The target was DsrE, a sulfur reduction protein; the sequence used may be only one domain of it.

Target sequence: MKITIIVNDAPYGSERAYNALRLADVLLTMEEDAEISVFLLGDAVLCAKKGQNTPQGYYNIEKMLLPILRRGMVMCCQTCIEARGLTKEDLIEGCRVAKLGELGILVLESDKVITF

The site combined a greasy floor with a charged rim. Met73, Met75, Ile105 and Leu106 offered nonpolar surface, while Glu35, Glu102 and Glu109 supplied negative charge and Lys2, Arg96 and Lys99 positive charge. The binder was a nanobody, which met this surface with its three CDR loops.

Starting nanobody: QVQLAETGGGLVQPGGARTLSCAASESIRRMISVGWYRQAPGKPRELVAEIAFGDDIKYGDSLKGRFTISRDNAANTVNLQMNNLAPEDTALYYCNAKALRSNRYYDYWGQGTQVTVSS

Backbone model:
Amino acid sequence: MKITIIVNDAPYGSERAYNALRLADVLLTMEEDAEISVFLLGDAVLCAKKGQNTPQGYYNIEKMLLPILRRGMVMCCQTCIEARGLTKEDLIEGCRVAKLGELGILVLESDKVITF
Amino acid sequence: QVQLAETGGGLVQPGGARTLSCAASESIRRMISVGWYRQAPGKPRELVAEIAFGDDIKYGDSLKGRFTISRDNAANTVNLQMNNLAPEDTALYYCNAKALRSNRYYDYWGQGTQVTVSS
Repeated sequence: MKITIIVNDAPYGSERAYNALRLADVLLTMEEDAEISVFLLGDAVLCAKKGQNTPQGYYNIEKMLLPILRRGMVMCCQTCIEARGLTKEDLIEGCRVAKLGELGILVLESDKVITF
Repeated sequence: QVQLAETGGGLVQPGGARTLSCAASESIRRMISVGWYRQAPGKPRELVAEIAFGDDIKYGDSLKGRFTISRDNAANTVNLQMNNLAPEDTALYYCNAKALRSNRYYDYWGQGTQVTVSS
């Protein structure tokens, strides 16, 4: 089963990105053959930025991406990172920089598409 | 697996023209990009031309102005019009398709078609 999760919200401003990544991890754990893709749009591209240092007691979105990067795919919208002054070198290793055409392919091939 | 079949190669005179065609076994509309590469003996494979989503076209640095790439979605082909051919254009020309499938990026290649430019 192929599932694409689209994330629109910035990390730490709401729990939407947090819950999206929690769901992705749960799905990977529940279904060993699941193909999980997380596509980061708009402010959500900041989820993949290196060097996130959260206060004690807060979750860390960068660390939550690690199991997803190992077992699934994490993509950042190219125009979205450029608009925010980011380059590939600013992103956690394993994150792919992708164009909207690649999201279109994911949507067409997925059994489910979930937006946060 | 995407299968790519090149046609249109052969012997051509200097200054001549030739059109290469690549037929794909799957819809080229769903590819990240489709295009042409070439390899002359003893040289690395180099980009000739490619078309990505939104008709975003790139040409190899040494080929500008003489070659035109197009795609025919109805025929499911990618075509390379080559004009003013010279001996340095002699090479094996490969069709290429780049795809995203099952969380993986794939490069698919044809077997190649030889273009030989000689007097």

Residues are numbered sequentially along each chain as shown, not by an antibody scheme. Every structure and every outcome below was computed, not measured: each design was judged on its modelled complex with the target. Each trial altered the best design so far, called the template.

### Trial 1: glycine in place of Asn103

Asn103 sat in CDR3. It hydrogen-bonded to the target's Lys2 and Ser37, used its side chain to reach the backbone of Ile36, and packed against Met73. The substitution put glycine there.

The variant was far less likely to bind, by the model, and the template stayed unchanged. Its interface was not predicted with confidence, so no new contacts could be read. A likely reason is that glycine has no side chain to set against Met73.

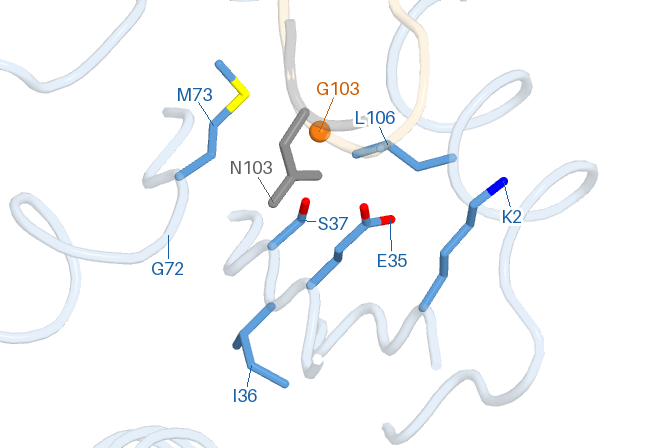
Glycine (orange) in place of the binder's Asn103 (gray), with target residues including Lys2, Ile36, Ser37 and Met73 in blue. Dashes in these pictures mark polar contacts in a single prediction; a bond that most other predictions lack is treated as absent in the text.

### Trial 2: asparagine in place of Arg101

Arg101, also in CDR3, made only slight contact with the target's Glu109. Asparagine replaced it.

This substitution was expected to hurt binding, plainly though not drastically, so the template was kept. The model gave no dependable placement for Asn101. Asparagine is uncharged, and the loss of a positive charge near Glu109 may explain the result.

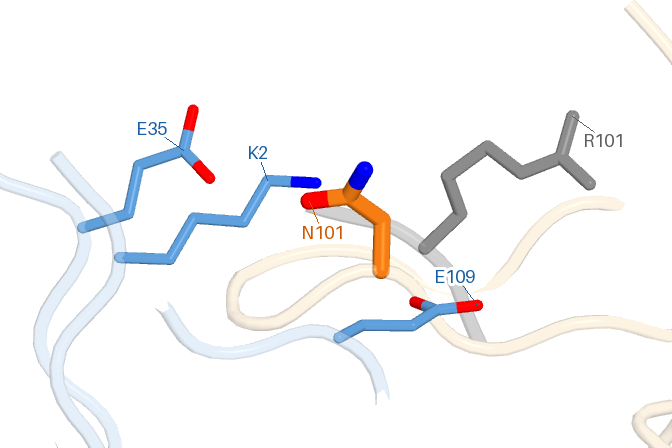
Asparagine in place of the binder's Arg101, shown with the target's Lys2, Glu35 and Glu109.

### Trial 3: aspartate in place of Arg30

Arg30, in CDR1, lay at the edge of the interface and just reached the target's Ile105. Aspartate reversed its charge.

By the model, binding became far less likely, and the template did not change. The new pose was too uncertain to yield contacts. So slight a contact does not explain so large a drop; a negative charge facing a site with several glutamates may have contributed.

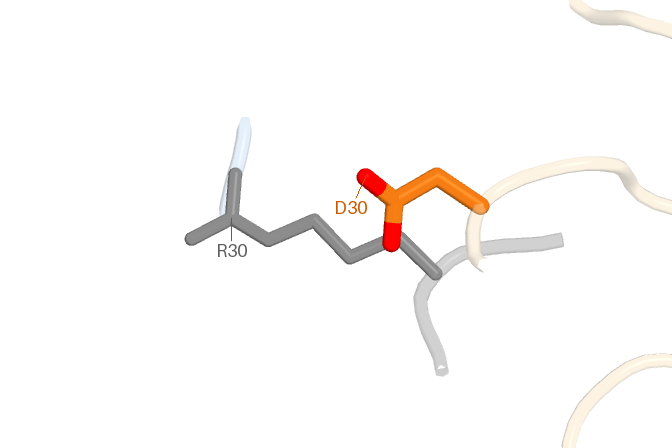
Aspartate in place of the binder's Arg30, with no target residue close enough to be drawn.

### Trial 4: tryptophan in place of Tyr105

Tyr105, in CDR3, packed against the target's Met73, Met75, Arg96 and Glu102, and hydrogen-bonded to Glu102. Tryptophan took its place.

The substitution was expected to hurt badly, and the template stood. No trustworthy arrangement was predicted for Trp105. Tryptophan is aromatic too, but it is bulkier and lacks tyrosine's hydroxyl, and either difference could be the cause.

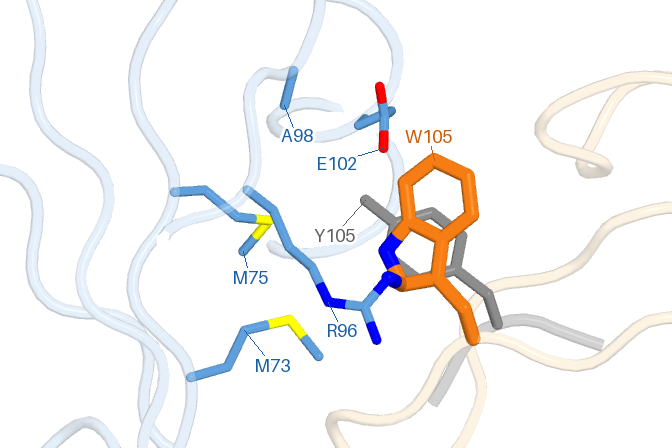
Tryptophan in place of the binder's Tyr105, near the target's Met73, Met75, Arg96, Ala98 and Glu102.

### Trial 5: tyrosine at 30 and 53, tryptophan at 105

Three substitutions came together: tyrosine in place of Arg30, tyrosine in place of Phe53, and tryptophan in place of Tyr105. Arg30 grazed the target's Ile105, Phe53 in CDR2 packed on Gly101 and Ile105, and Tyr105 held the contacts described in trial 4.

The triple variant was much less likely to bind, by the model, and was not carried forward. Its contacts could not be assigned. Trp105 had fared just as poorly alone, so it may account for much of the drop; the effects of the two new tyrosines remain unknown.

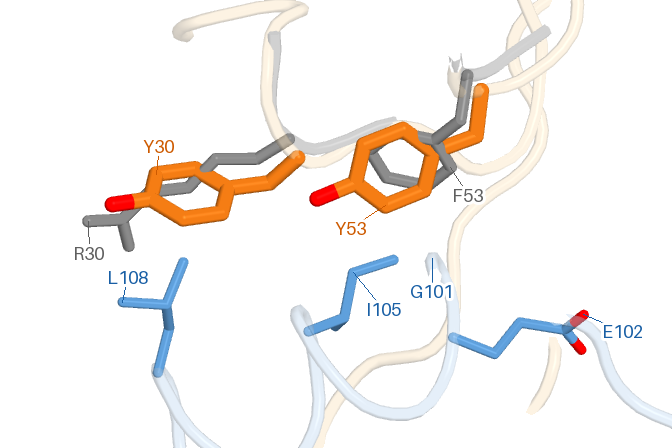
Tyrosine in place of the binder's Arg30 and Phe53, laid onto the earlier design's pose, near the target's Gly101, Glu102, Ile105 and Leu108.

### Trial 6: aspartate in place of Tyr105

The template still had Tyr105, lying against the target's two methionines, Arg96 and Glu102. Here it became aspartate.

Binding was predicted to suffer severely, and the template was retained. The model settled on no clear interface. Aspartate has no ring to cover the methionines, and its negative charge would sit poorly beside Glu102.

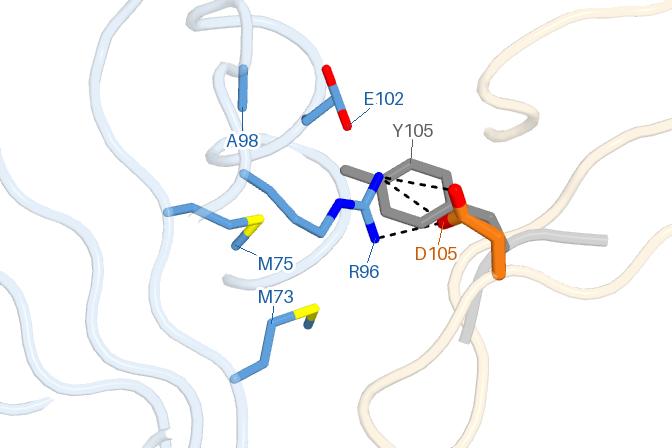
Aspartate in place of the binder's Tyr105, near the target's Met73, Met75, Arg96, Ala98 and Glu102.

### Trial 7: asparagine in place of Tyr105

At the same position, asparagine offered a polar side chain without a charge, in place of the tyrosine that both packed and hydrogen-bonded.

Again the variant was far less likely to bind, by the model, leaving the template as it was. Its placement was too doubtful to list contacts. Asparagine is small and has no aromatic ring, so it probably could not replace tyrosine's packing.

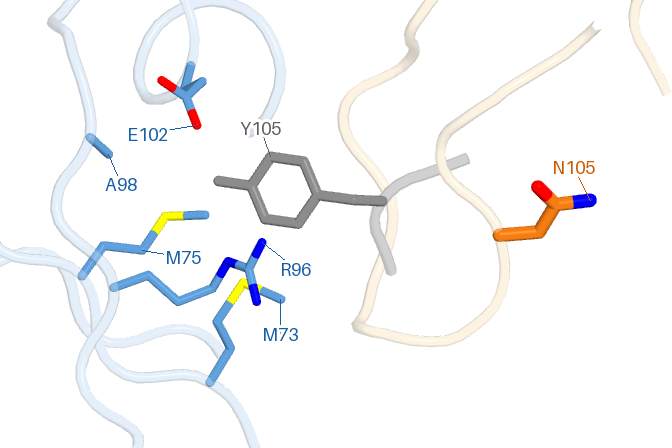
Asparagine in place of the binder's Tyr105, laid onto the earlier design's pose, near the target's Met73, Met75, Arg96 and Glu102.

### Trial 8: arginine at 32 and 102, tryptophan at 105

Arginine replaced Ile32, which packed on the target's Glu102 from CDR1. Arginine also replaced Ser102, a CDR3 residue brushing Glu35 and Glu109, and tryptophan replaced Tyr105.

Together these were expected to hurt greatly, and the template was unchanged. No firm contacts emerged. Both arginines brought positive charge towards target glutamates, yet any benefit did not show. Trp105 had failed alone by a similar margin, and neither arginine was tested separately.

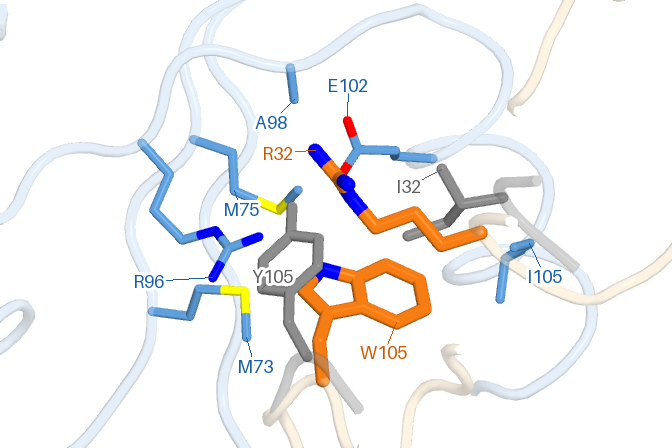
Arginine in place of the binder's Ile32 and tryptophan in place of Tyr105, near the target's Met73, Met75, Arg96, Glu102 and Ile105.

### Trial 9: isoleucine at 100, serine at 103, arginine at 105

These three substitutions all fell in CDR3. Leu100 packed on the target's Met73, Met75, Glu102, Ile105 and Leu106; Asn103 made the hydrogen bonds seen in trial 1; Tyr105 made its usual contacts. They became isoleucine, serine and arginine.

The model judged binding far less likely, and the template held. It offered no reliable view of the new contacts. Losing the aromatic ring at 105 is a plausible contributor, but the three effects cannot be separated.

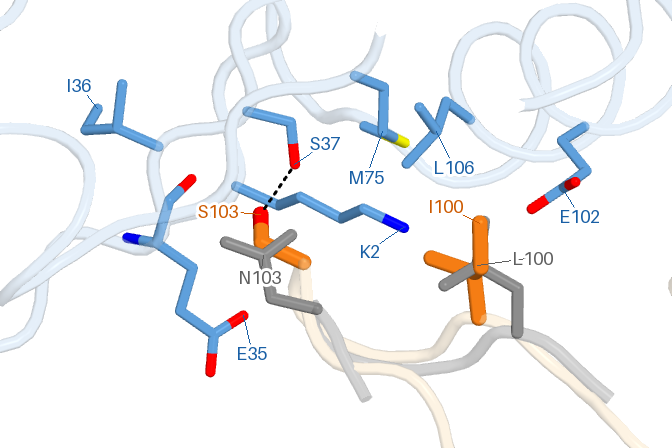
Isoleucine in place of the binder's Leu100 and serine in place of Asn103, near the target's Lys2, Ile36, Ser37, Met75 and Leu106.

### Trial 10: glutamate in place of Gly54

Gly54, in CDR2, had no steady contact with the target. Glutamate gave this position a long, negatively charged side chain.

The substitution was expected to help, and the variant became the new template. Glu54 itself only grazed the target's Lys99. Around it, Phe53 now packed on Glu102, Asp56 packed on Lys99, and Tyr105 hydrogen-bonded to Arg96, while Leu100 and Tyr105 no longer packed on Glu102. Attraction between Glu54 and Lys99 is a reasonable explanation, though the contact was light.

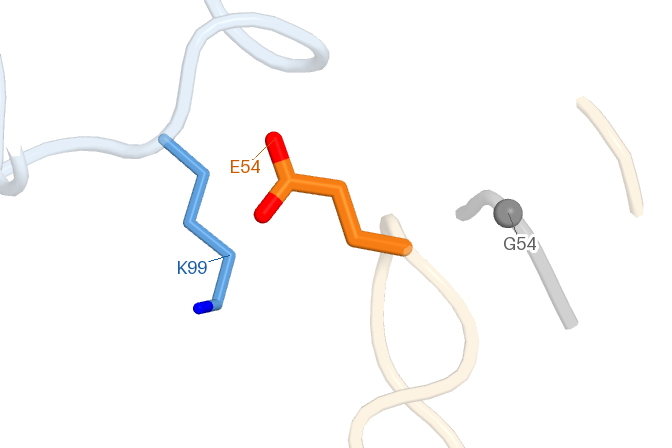
Glutamate in place of the binder's Gly54, near the target's Lys99.

### Trial 11: valine in place of Ile32

Ile32 packed on the target's Glu102. Valine kept the side chain nonpolar but made it slightly smaller.

By the model, this variant was more likely to bind, and it became the template. Val32 still packed on Glu102. Leu100 now did so as well, and Tyr105 packed on Met75. The smaller side chain may have let its neighbors settle closer.

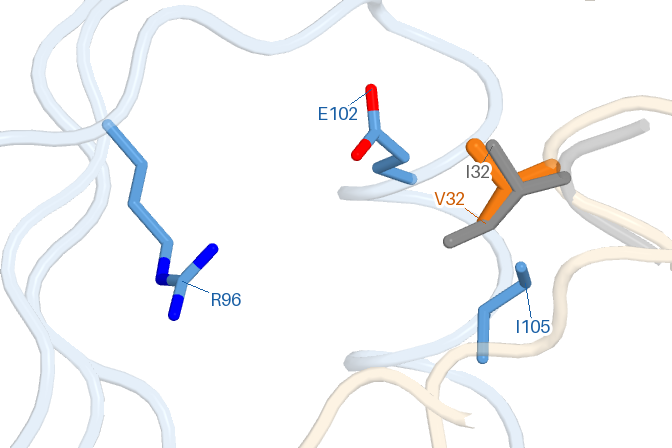
Valine in place of the binder's Ile32, near the target's Arg96, Glu102 and Ile105.

### Trial 12: glutamine in place of Phe53

In this template, Phe53 packed on the target's Lys99, Gly101, Glu102 and Ile105. Glutamine replaced its ring with a polar chain.

Binding was expected to be worse, and the template was kept. Gln53 packed only on Gly101. A polar, non-aromatic side chain probably covered this patch less well.

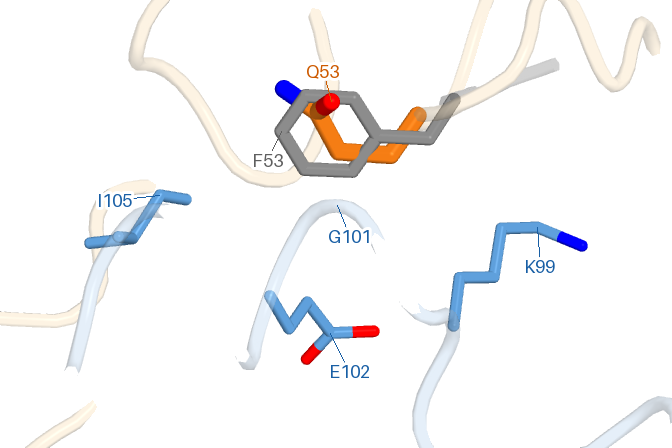
Glutamine in place of the binder's Phe53, near the target's Lys99, Gly101, Glu102 and Ile105.

### Trial 13: alanine at 33, glycine at 102, proline at 103

Alanine replaced Ser33, a CDR1 residue with no steady target contact. Glycine replaced Ser102, which skimmed the target's Lys2, Glu35 and Glu109. Proline replaced Asn103, with its hydrogen bonds to Lys2, Ser37 and the backbone of Ile36 and its packing on Met73.

The combination was more likely to bind, by the model, and became the template. Pro103 gave up the hydrogen bonds but packed on Glu35, Ile36, Gly72 and Met73. Gly102 made only light contacts, Ala33 none that were steady, and Glu54 now formed a salt bridge with Lys99. Proline's nonpolar packing may have helped, but the three substitutions share the credit.

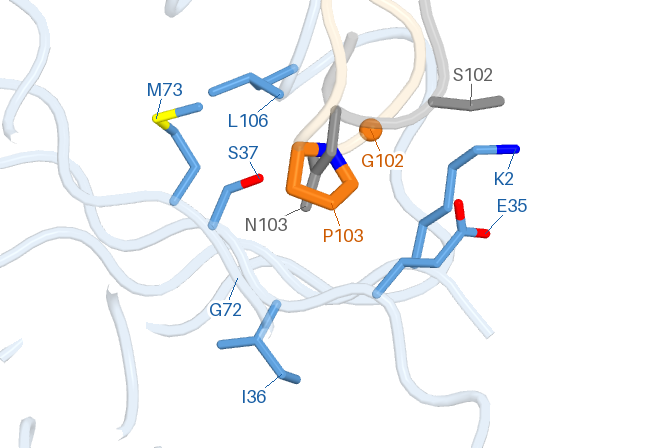
Proline in place of the binder's Asn103 and glycine in place of Ser102, near the target's Glu35, Ile36, Gly72 and Met73.

### Trial 14: lysine in place of Arg30

Arg30 lightly touched the target's Ile105 and Leu108. Lysine preserved the positive charge.

The model expected essentially no change, and the template stayed. Lys30 made the same light contacts, in keeping with the similar charge and length of the two side chains.

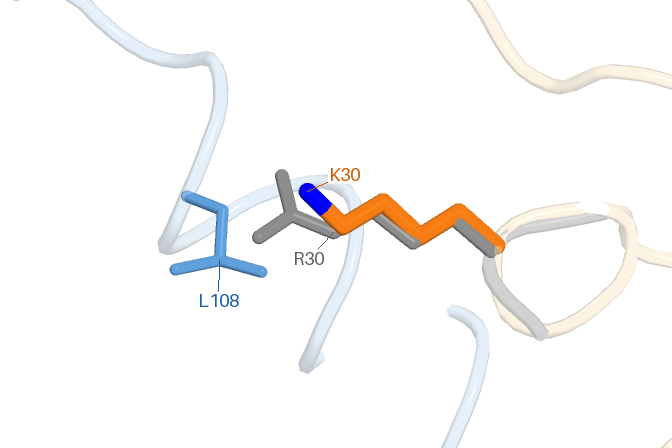
Lysine in place of the binder's Arg30, near the target's Leu108.

### Trial 15: glutamine at 56, lysine at 100, methionine at 103

Glutamine replaced Asp56, a CDR2 residue in a salt bridge with the target's Lys99. Lysine replaced Leu100, which packed on Met75, Glu102, Ile105 and Leu106. Methionine replaced Pro103, with the packing gained in trial 13.

This variant was expected to bind far less well, so the template remained. Its interface could not be resolved. A charged lysine among nonpolar target residues is one likely problem, although no single substitution can be blamed.

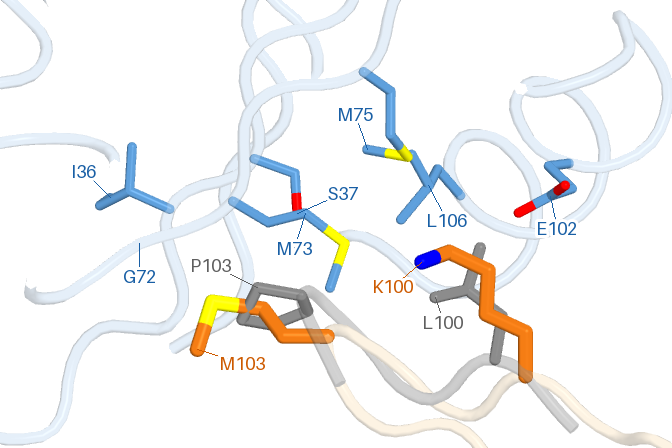
Lysine in place of the binder's Leu100 and methionine in place of Pro103, near the target's Ile36, Met73, Met75, Glu102 and Leu106.

### Trial 16: arginine at 32, tryptophan at 56, glutamine at 105

Val32 packed on the target's Glu102, Asp56 held its salt bridge with Lys99, and Tyr105 packed broadly while hydrogen-bonding to Arg96 and Glu102. Arginine, tryptophan and glutamine replaced them in turn.

The model made binding much less likely, and the template was not replaced. No contacts could be stated with confidence. Glutamine lacks the aromatic ring that had packed at 105, a probable part of the loss, but the shares are unknown.

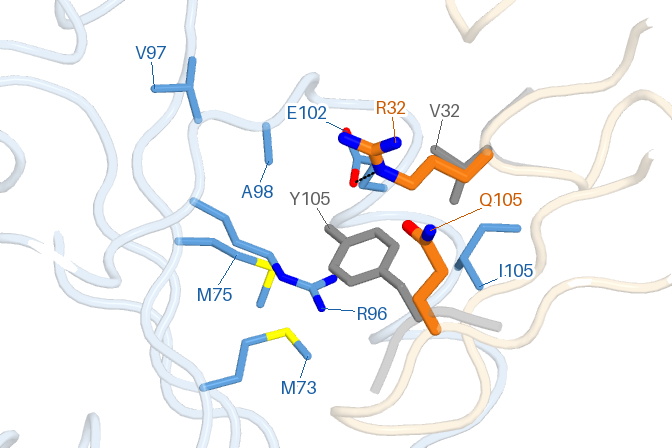
Glutamine in place of the binder's Tyr105 and arginine in place of Val32, near the target's Met73, Met75, Arg96, Glu102 and Ile105.

### Trial 17: tyrosine at 30, aspartate at 54, serine at 102

Tyrosine replaced Arg30, which lightly touched the target's Ile105 and Leu108. Aspartate replaced Glu54, the partner of Lys99, and serine replaced Gly102, which made only light contacts.

The variant was far less likely to bind, by the model, and the template was kept. Yet Tyr30 packed on Leu108, Asp54 kept the salt bridge with Lys99, Ser102 hydrogen-bonded through its side chain to the backbone of Ile36, and Leu100 gained packing on Met73. Against this, Asp56 lost its packing on Lys99 and Tyr105 its hydrogen bond to Arg96. These modest losses do not explain so large a drop.

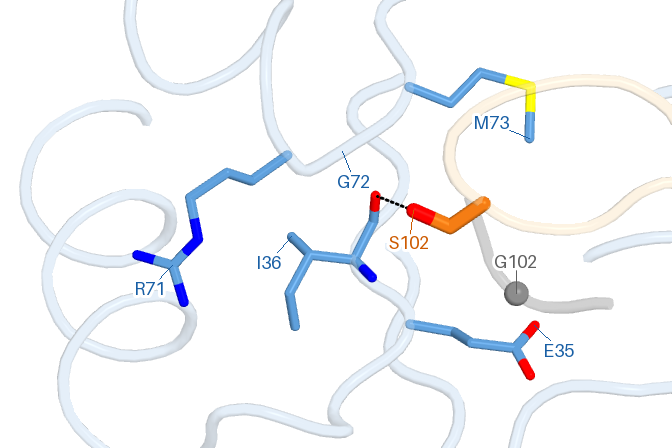
Serine in place of the binder's Gly102, with the old binder laid onto the new pose, near the target's Glu35, Ile36, Gly72 and Met73.

### The best design

The best design overall was the one from trial 13. It carried Val32, Ala33, Glu54, Gly102 and Pro103, and was far more likely to bind than the starting nanobody, by the model. Whether it truly binds is unknown.

Final nanobody: QVQLAETGGGLVQPGGARTLSCAASESIRRMVAVGWYRQAPGKPRELVAEIAFEDDIKYGDSLKGRFTISRDNAANTVNLQMNNLAPEDTALYYCNAKALRGPRYYDYWGQGTQVTVSS

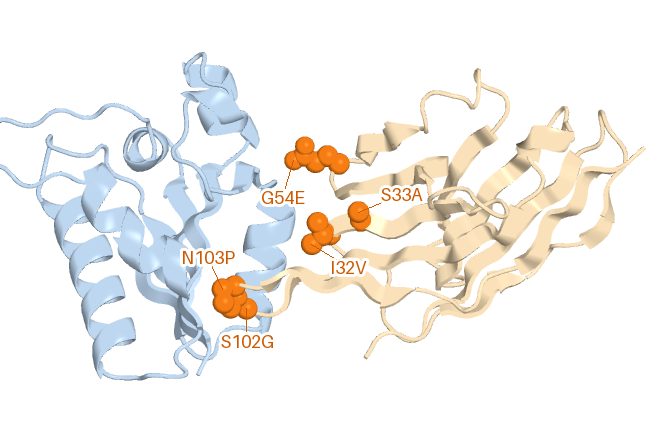
The whole final complex, with the target in pale blue, the binder in pale orange, and the side chains that differ from the start as orange spheres.

### What this target wants from a binder

The predictions favored tyrosine at 105 most clearly. It set an aromatic ring against Met73 and Met75 and hydrogen-bonded to Arg96 and Glu102. Tryptophan, aspartate and asparagine each did far worse there alone, and arginine and glutamine appeared only in combinations that failed.

Leu100 supplied nonpolar packing on Met75, Ile105 and Leu106; its replacements were never tested alone. Phe53 was favored over glutamine beside Gly101 and Ile105. At 32, a compact nonpolar residue suited the contact with Glu102, with valine ahead of isoleucine.

Charge mattered around the rim. Facing Lys99, the predictions favored glutamate at 54, alongside Asp56, whose own role was not isolated. Arg101, which formed a salt bridge with Glu109 in the final model, was preferred to asparagine. At 30, arginine and lysine were equivalent, while aspartate was strongly disfavored.

At 103, glycine was a poor choice. Proline packed well, but it arrived with Ala33 and Gly102, so its own worth is unproven.

The predictions therefore advise keeping the ring at 105, the nonpolar contacts at 32, 53 and 100, and the negative charge facing Lys99. They advise against negative charge at 30 and against glycine at 103.